# Edits to a minibinder against an N-acetyltransferase from Lentilactobacillus parakefiri

Target sequence: MDLPIETTRLRLTELTLTDLADYENLIMIPEISVGAGFNLVSNPKMLGAVARRQVTAPNSFGIRVKGRLVGAILLHEQVGFDYQPDHANLELSYFLHPDWWHQGIMSEALIKLIEELTASKTIKTLNAEVFSSNQASKGVLKKAGFQKKTTLIDPLVSKEKVIYQRALR

Starting binder: LLDVVADLLSRFRRHRQRPLGLKVDVAEDDDGVRVLTLNVAVEDEDDGEVVPRRFNFVFDVDDDDDDFANFF

Here is the predicted structure of the unmutated complex.
Amino acid sequence: MDLPIETTRLRLTELTLTDLADYENLIMIPEISVGAGFNLVSNPKMLGAVARRQVTAPNSFGIRVKGRLVGAILLHEQVGFDYQPDHANLELSYFLHPDWWHQGIMSEALIKLIEELTASKTIKTLNAEVFSSNQASKGVLKKAGFQKKTTLIDPLVSKEKVIYQRALR
Amino acid sequence: LLDVVADLLSRFRRHRQRPLGLKVDVAEDDDGVRVLTLNVAVEDEDDGEVVPRRFNFVFDVDDDDDDFANFF
Repeated sequence: MDLPIETTRLRLTELTLTDLADYENLIMIPEISVGAGFNLVSNPKMLGAVARRQVTAPNSFGIRVKGRLVGAILLHEQVGFDYQPDHANLELSYFLHPDWWHQGIMSEALIKLIEELTASKTIKTLNAEVFSSNQASKGVLKKAGFQKKTTLIDPLVSKEKVIYQRALR
Repeated sequence: LLDVVADLLSRFRRHRQRPLGLKVDVAEDDDGVRVLTLNVAVEDEDDGEVVPRRFNFVFDVDDDDDDFANFF
């Protein structure tokens, strides 16, 4: 996959440890963590450990506007019933700084990333979990060509989620 | 750590979602922070659909509380 990925206003690059401080500042924003259903804490040691893990993980991409890190797209391996890692069917997580919401930025970033992943022919499907009430995220996924696959309950908060899937071939 | 896993499995069962398999990975850094990654295959008892689920929890091992967080 060829990086950086560029649009008129966006640049997507791999996250690295040089992004650590900016990434920490993003994931501590309550609108990001609460909206995704996660309860990240203000404990500096835990925040630092999570950020370090995520910026060094494979398939972790920073979304940048004029050099500023404004969001991320993360791809996670799934593990099936056979306990083997699945390198071809990945889970997608993403977030954007609230100041940049409602401007089509995440849809634009995700569409370009999917184009590059499709061309590389390494990924078969992308899968995303969205709370049934999150219309903005559903809109992002629909624009990026995802389709509703199934519904389930998030056992931590007892709320319905929808699994969206995009086949990349 | 085991209490978190047992609680999660119980919550799945309360929602008629049967855990079929579980993989637990634990990593600890030099600062005493532990990350627990759970991968569970879950069957919806109403339609038989099996879905892989992933959960991450982070703990400060120097904190004797049950204080933890989940993340992406």

All structures and binding effects reported here were computed, and none was measured.

## p.His15Ser + p.Asn70Gln

Binder His15 contacted target Ile153 and Ser158, while Asn70 touched target Phe38 and hydrogen-bonded to Asn39. With these edits, predicted affinity held steady, and the starting binder remained the parent. The new residues kept only the target's Ile153 and Phe38 contacts, suggesting that the lost hydrogen bonds were dispensable.

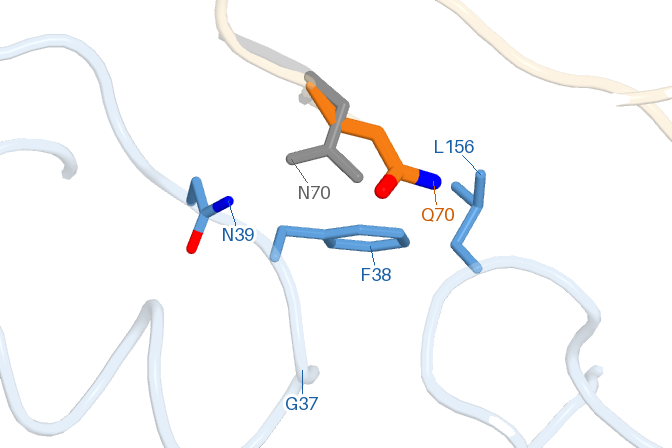
The p.Asn70Gln edit near target Phe38 and Asn39, with the old side chain gray, the new one orange and target residues blue. Here and below, any dashes link polar atoms that lie close in one sampled model; the text follows the consensus of the predictions, so the two can differ.

## p.Leu20Met + p.Asn56Asp + p.Val58Met

Binder Leu20 had no stable contact, Asn56 grazed target Arg53, and Val58 rested on target Met46 and Val50. As a result of the edits, much predicted affinity was lost, and the parent was kept. Met20 reached target Phe81 and Met58 added target Ala49, but binder Arg54 lost its salt bridge to target Glu91. The longer Met58 may have displaced its strand.

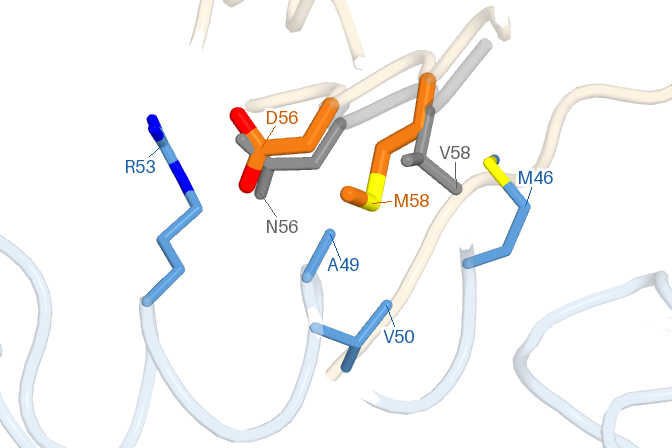
The p.Val58Met + p.Asn56Asp edits near target Met46, Val50 and Arg53.

## p.Leu8Phe + p.Phe12Lys + p.Phe72Tyr

In the binder's helix, Leu8 and Phe12 covered target Pro155, with Leu8 also on Leu156. Terminal Phe72 lay against target Ala36, Phe38, Ser93 and Phe95. The design was predicted to be strongly affinity-reducing and was dropped. Tyr72 kept its neighbors, but binder Phe8 and Phe55 missed target Leu156. Lys12 brought a charge beside this nonpolar patch, a plausible cost.

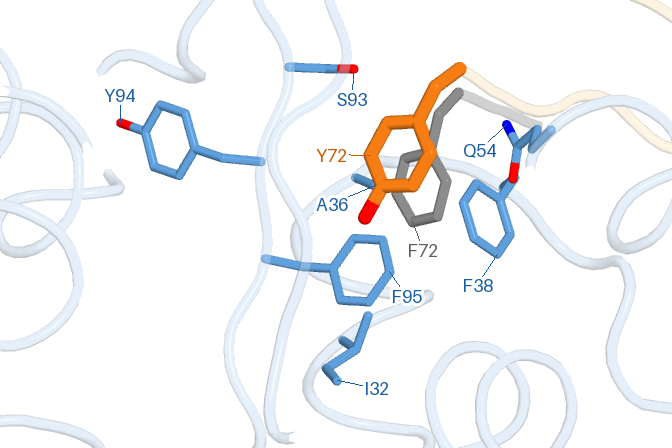
The p.Phe72Tyr edit near target Ala36, Phe38, Ser93 and Phe95.

## p.Val35Thr + p.Glu49Met

Binder strand residues Val35 and Glu49 lay against target Arg53 and Thr150, respectively. Binding was expected to be on par with the parent's, and the edits were not retained. Thr35 exchanged packing for a hydrogen bond to that arginine, and Met49 kept the threonine contact, apparently needing no charge.

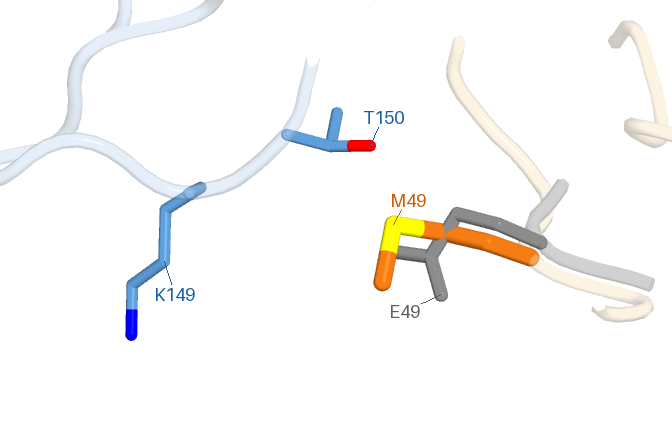
The p.Glu49Met edit near target Lys149 and Thr150.

## p.Glu49Ser + p.Phe55Leu + p.Asp60Asn

In the binder's third strand, Glu49 touched target Thr150, Phe55 covered target Pro155 and Leu156, and Asp60 bonded to target Asn43 and Lys45. In silico, affinity declined, so the parent stood. Ser49 and Asn60 made only marginal contacts, Leu55 missed target Pro155, and both salt bridges to target Lys45 disappeared. Thinner packing may have contributed, although no edit was isolated.

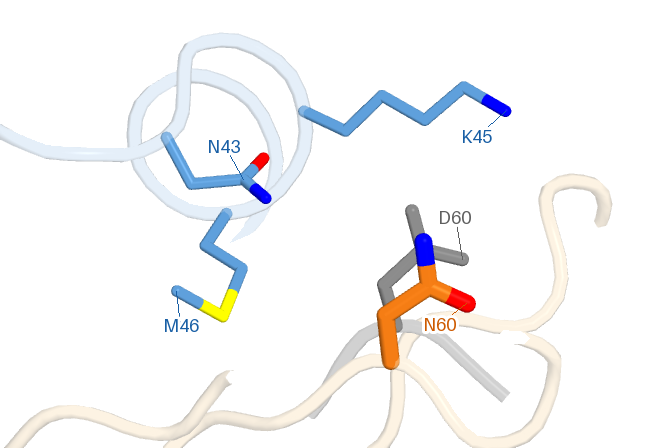
The p.Asp60Asn edit near target Asn43, Lys45 and Met46.

## p.Val33Asp + p.Asp60Phe

Binder Val33 sat against target Lys45, Met46 and Ala49, the helical face where Asp60 formed its salt bridge. Modelled affinity fell sharply with these edits, which were discarded. Phe60 packed there without polar bonds, and Asp33 made no lasting contact. A short, charged side chain probably suited this largely nonpolar spot poorly.

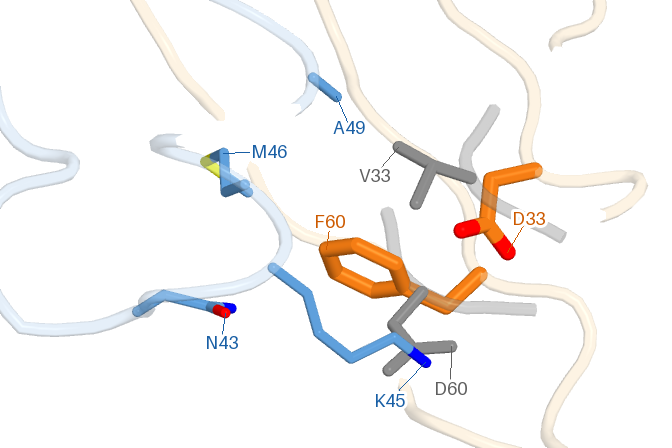
The p.Asp60Phe + p.Val33Asp edits near target Asn43, Lys45, Met46 and Ala49.

## p.Glu49Met + p.Pro52Lys + p.Asp60Ser

Binder Glu49 touched target Thr150, Pro52 touched target Gln78, and Asp60 engaged target Asn43, Lys45 and Met46. Predicted affinity was neither gained nor lost, leaving the parent unchanged. Met49 preserved its contact, and Lys52 added target Phe81 and a hydrogen bond to the Val79 backbone. Ser60 gave up the salt bridge, which was either minor or compensated.

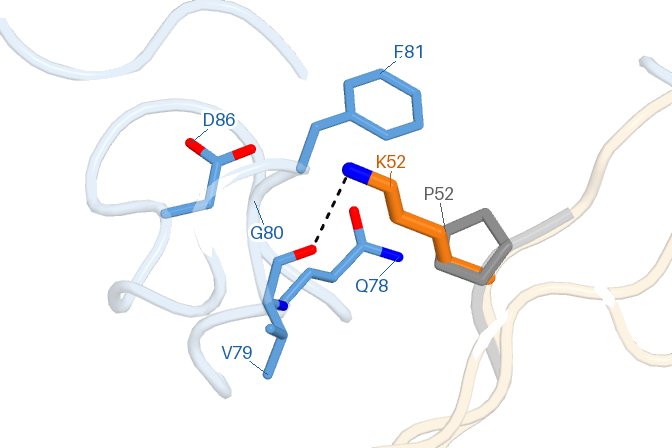
The p.Pro52Lys edit near target Gln78, Val79 and Phe81.

## p.Val33Leu + p.Ala41Leu + p.Arg53Trp

Binder Val33 contacted target Lys45, Met46 and Ala49, while Ala41 had no steady partner. Binder Arg53 paired with target Glu129 and touched Leu152 and Ile153. The design was classed as affinity-neutral in the prediction and set aside. Leu33 retained two partners, Leu41 reached target Val79, Phe81 and Tyr83, and Trp53 spread across target Leu152 to Pro155. Added packing may have offset the lost salt bridge.

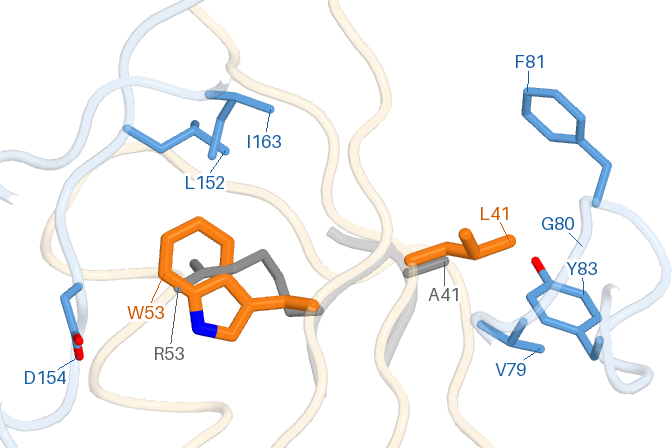
The p.Arg53Trp + p.Ala41Leu edits near target Phe81, Tyr83, Leu152 and Asp154.

## p.Phe12Leu + p.Ala41Ile + p.Phe72Gln

Binder Phe12 rested on target Pro155, Ala41 lacked a partner, and Phe72 lay among target Ala36, Phe38, Ser93 and Phe95. Binding was expected to be stronger than the parent's, and this design became the new parent. Leu12 kept its contact, Ile41 met target Phe81 and Tyr83, and Gln72 made only light contacts, including target Gln54 and Glu91. Covering the aromatic pair may have helped, but Leu41 had done so without a net gain, and no edit could be credited alone.

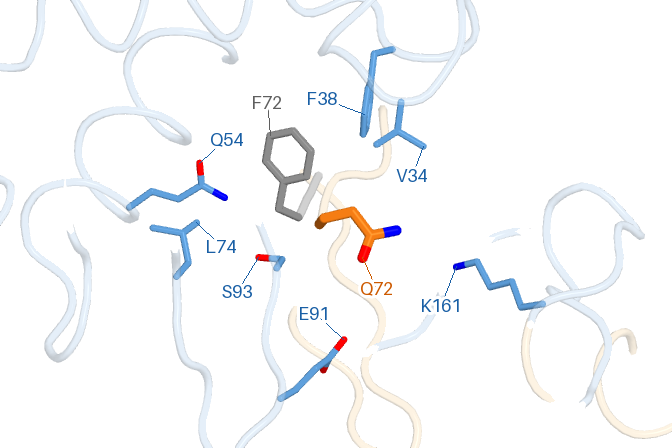
The p.Phe72Gln edit near target Phe38, Gln54 and Glu91.

## p.Leu22Ile + p.Ile41Val + p.Val58Ala

Binder Leu22 brushed target Tyr83, Ile41 covered target Phe81 and Tyr83, and Val58 touched target Met46 and Val50. Computed affinity was on par with the parent's, and the edits were dropped. Ile22 lost contact, Val41 kept only target Tyr83, and Ala58 scarcely reached its partners. These sites seemed to tolerate smaller nonpolar residues.

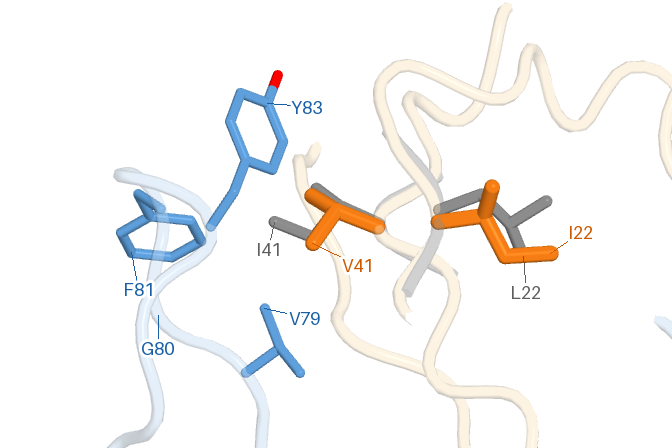
The p.Ile41Val + p.Leu22Ile edits near target Phe81 and Tyr83.

## p.Ile41Lys + p.Val50Asp + p.Arg54Ile

Binder Ile41 and Val50 both touched target Phe81, Ile41 also met Tyr83, and Arg54 bonded to target His76 and Glu91. Predicted affinity fell with these edits, and the parent was kept. Lys41 held only target Phe81, Asp50 scarcely touched it, and Ile54 packed against target Gln78 and Glu91 without polar bonds. Charges beside the aromatic ring and the missing salt bridge were both plausible causes.

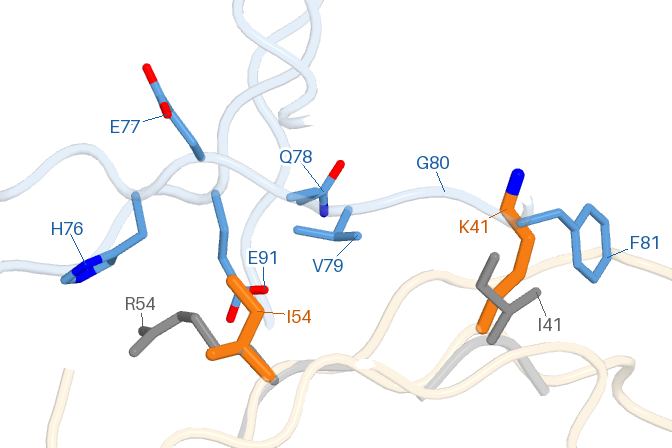
The p.Arg54Ile + p.Ile41Lys edits near target His76, Phe81 and Glu91.

## p.Asp44Asn + p.Pro52Val

Binder Asp44 grazed target Thr151 and Leu152, and Pro52 lay against target Gln78. As a result of the edits, predicted affinity was gained, and the design replaced the parent. Asn44 hydrogen-bonded to target Thr150 and the Thr151 backbone, probably because its amide, unlike a carboxylate, can donate hydrogen bonds. Val52 kept its contact and may have suited the strand better than proline.

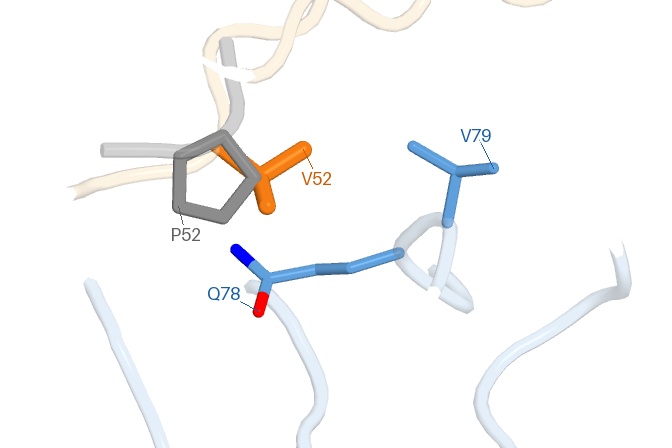
The p.Pro52Val edit near target Gln78 and Val79.

## p.Lys23Arg + p.Phe59Gln

Binder strand residue Lys23 touched target Val79, and Phe59 skimmed target Met46. The pair was predicted to be affinity-neutral and was not adopted. Arg23 added target Pro85 and a hydrogen bond to the Tyr83 backbone, while Gln59 remained marginal. The contacts did not explain the lack of gain.

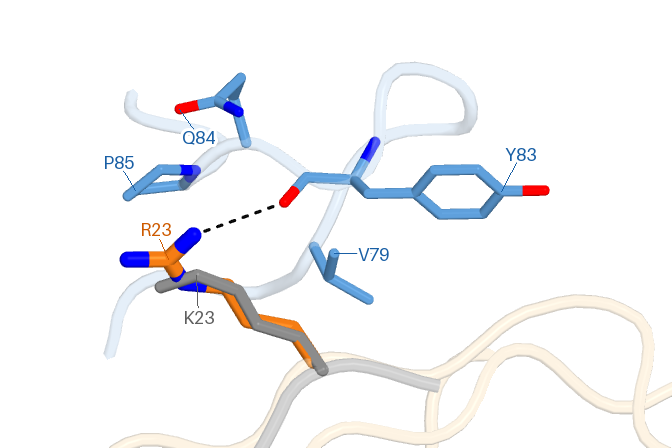
The p.Lys23Arg edit near target Val79, Tyr83 and Pro85.

## p.Gln17Trp + p.Val33Glu + p.Asp67Leu

Binder Gln17 touched target Leu152 and hydrogen-bonded to the Ile153 backbone. Val33 sat on target Lys45, Met46 and Ala49, and Asp67 brushed target Asn43 and Met46. Binding was expected to be far weaker, so the parent stood. Trp17 lost the hydrogen bond, and Leu67 had no stable partner. Glu33 gained a salt bridge to target Lys45 but lost Met46, again suggesting that this position preferred nonpolar packing.

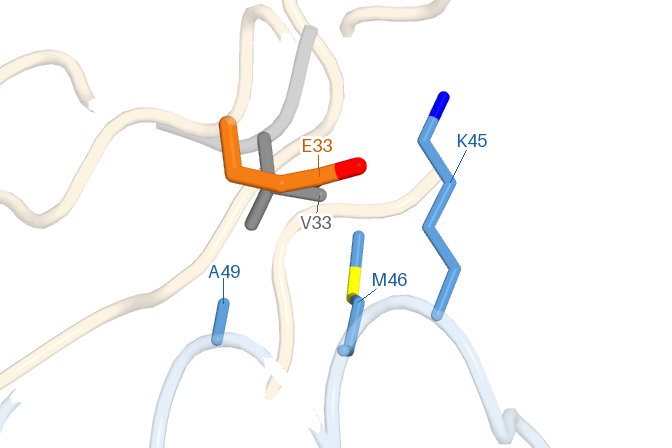
The p.Val33Glu edit near target Lys45, Met46 and Ala49.

## p.Asp60Arg + p.Asn70Gln

Binder Asp60 contacted target Asn43 and Lys45, while Asn70 now rested on target Leu156. In silico, affinity matched the parent's, and neither edit was kept. Gln70 preserved its contact. Arg60 packed against target Met46 despite the nearby positive charge of Lys45, and binder Asp62 lost its salt bridge to that lysine. Charge pairing here appeared to matter little.

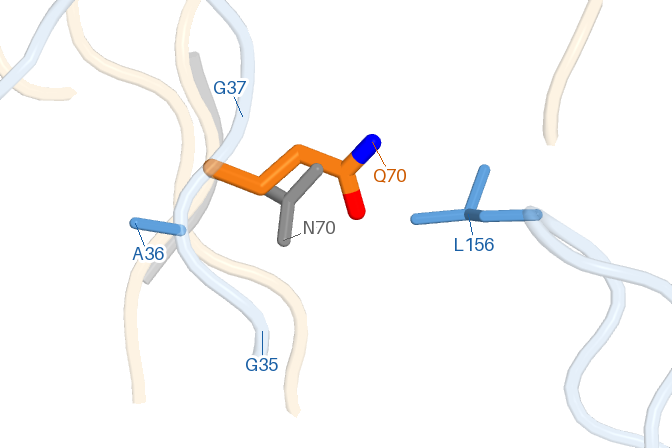
The p.Asn70Gln edit near target Gly37 and Leu156.

## p.Ala69Tyr + p.Phe71Gly

In the binder's tail, Ala69 grazed target Leu40 and Phe71 lay on target Val50. Modelled affinity held steady with these edits, and the parent was retained. Tyr69 covered target Phe38 and Val50, while Gly71 only brushed target Ser93. One aromatic ring apparently stood in for the other.

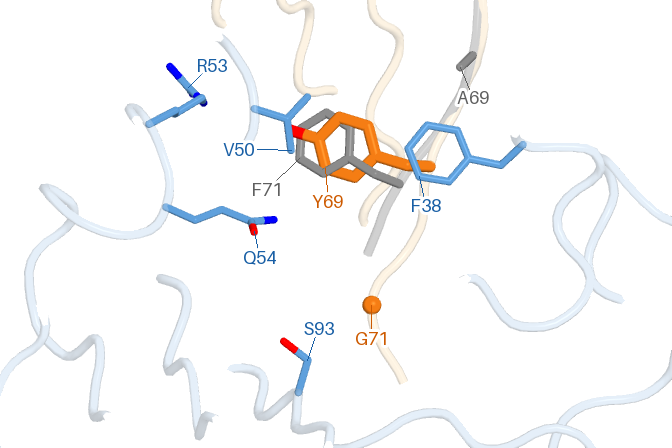
The p.Ala69Tyr + p.Phe71Gly edits near target Phe38 and Val50, with the old binder overlaid on the new pose.

## p.Asp66Ser + p.Ala69Tyr

Binder Asp66 had no steady partner, and Ala69 lightly touched target Leu40. Predicted affinity was neither gained nor lost, and the parent stayed. Ser66 skimmed target Met46. Tyr69 again covered target Phe38 and Val50, but binder Phe71 left that valine, suggesting an exchange of contacts rather than an addition.

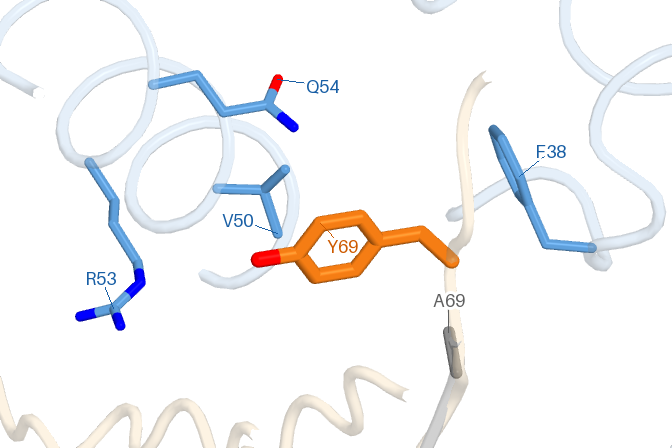
The p.Ala69Tyr edit near target Phe38 and Val50, with the old binder overlaid on the new pose.

## Final design and target preferences

The best design carried p.Phe12Leu + p.Ala41Ile + p.Asp44Asn + p.Pro52Val + p.Phe72Gln. It was predicted to bind better than the starting binder, with a confidently modelled interface.

Final binder: LLDVVADLLSRLRRHRQRPLGLKVDVAEDDDGVRVLTLNVIVENEDDGEVVVRRFNFVFDVDDDDDDFANFQ

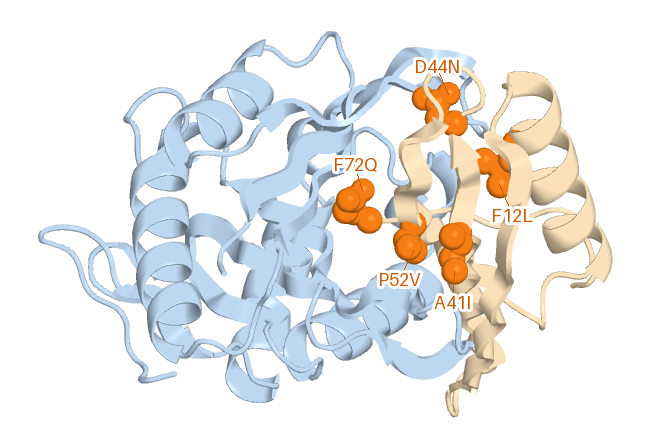
The final complex, with the target pale blue, the binder pale orange and side chains differing from the start as orange spheres.

Because edits came in groups, preferences at single positions remained inferences. The predictions favored nonpolar binder residues on three target patches: Leu12, Phe55 and Phe57 on Pro155 and Leu156; Val33 and a compact residue at 58 on the helix around Met46; and an aliphatic residue at 41 by Phe81 and Tyr83. They also favored binder Gln17 and Asn44 hydrogen-bonding to the target's strand from Thr150 to Ile153, Arg54 pairing with target His76 and Glu91, and valine at 52. Binder positions 53, 60 and 69 to 71 tolerated quite different side chains in some designs.

The predictions argued most consistently against acidic residues at binder position 33. Lysine at 12 or 41, aspartate at 50, methionine at 58, tryptophan at 17 and replacement of Arg54 or Phe55 each appeared only in a design predicted to bind more weakly.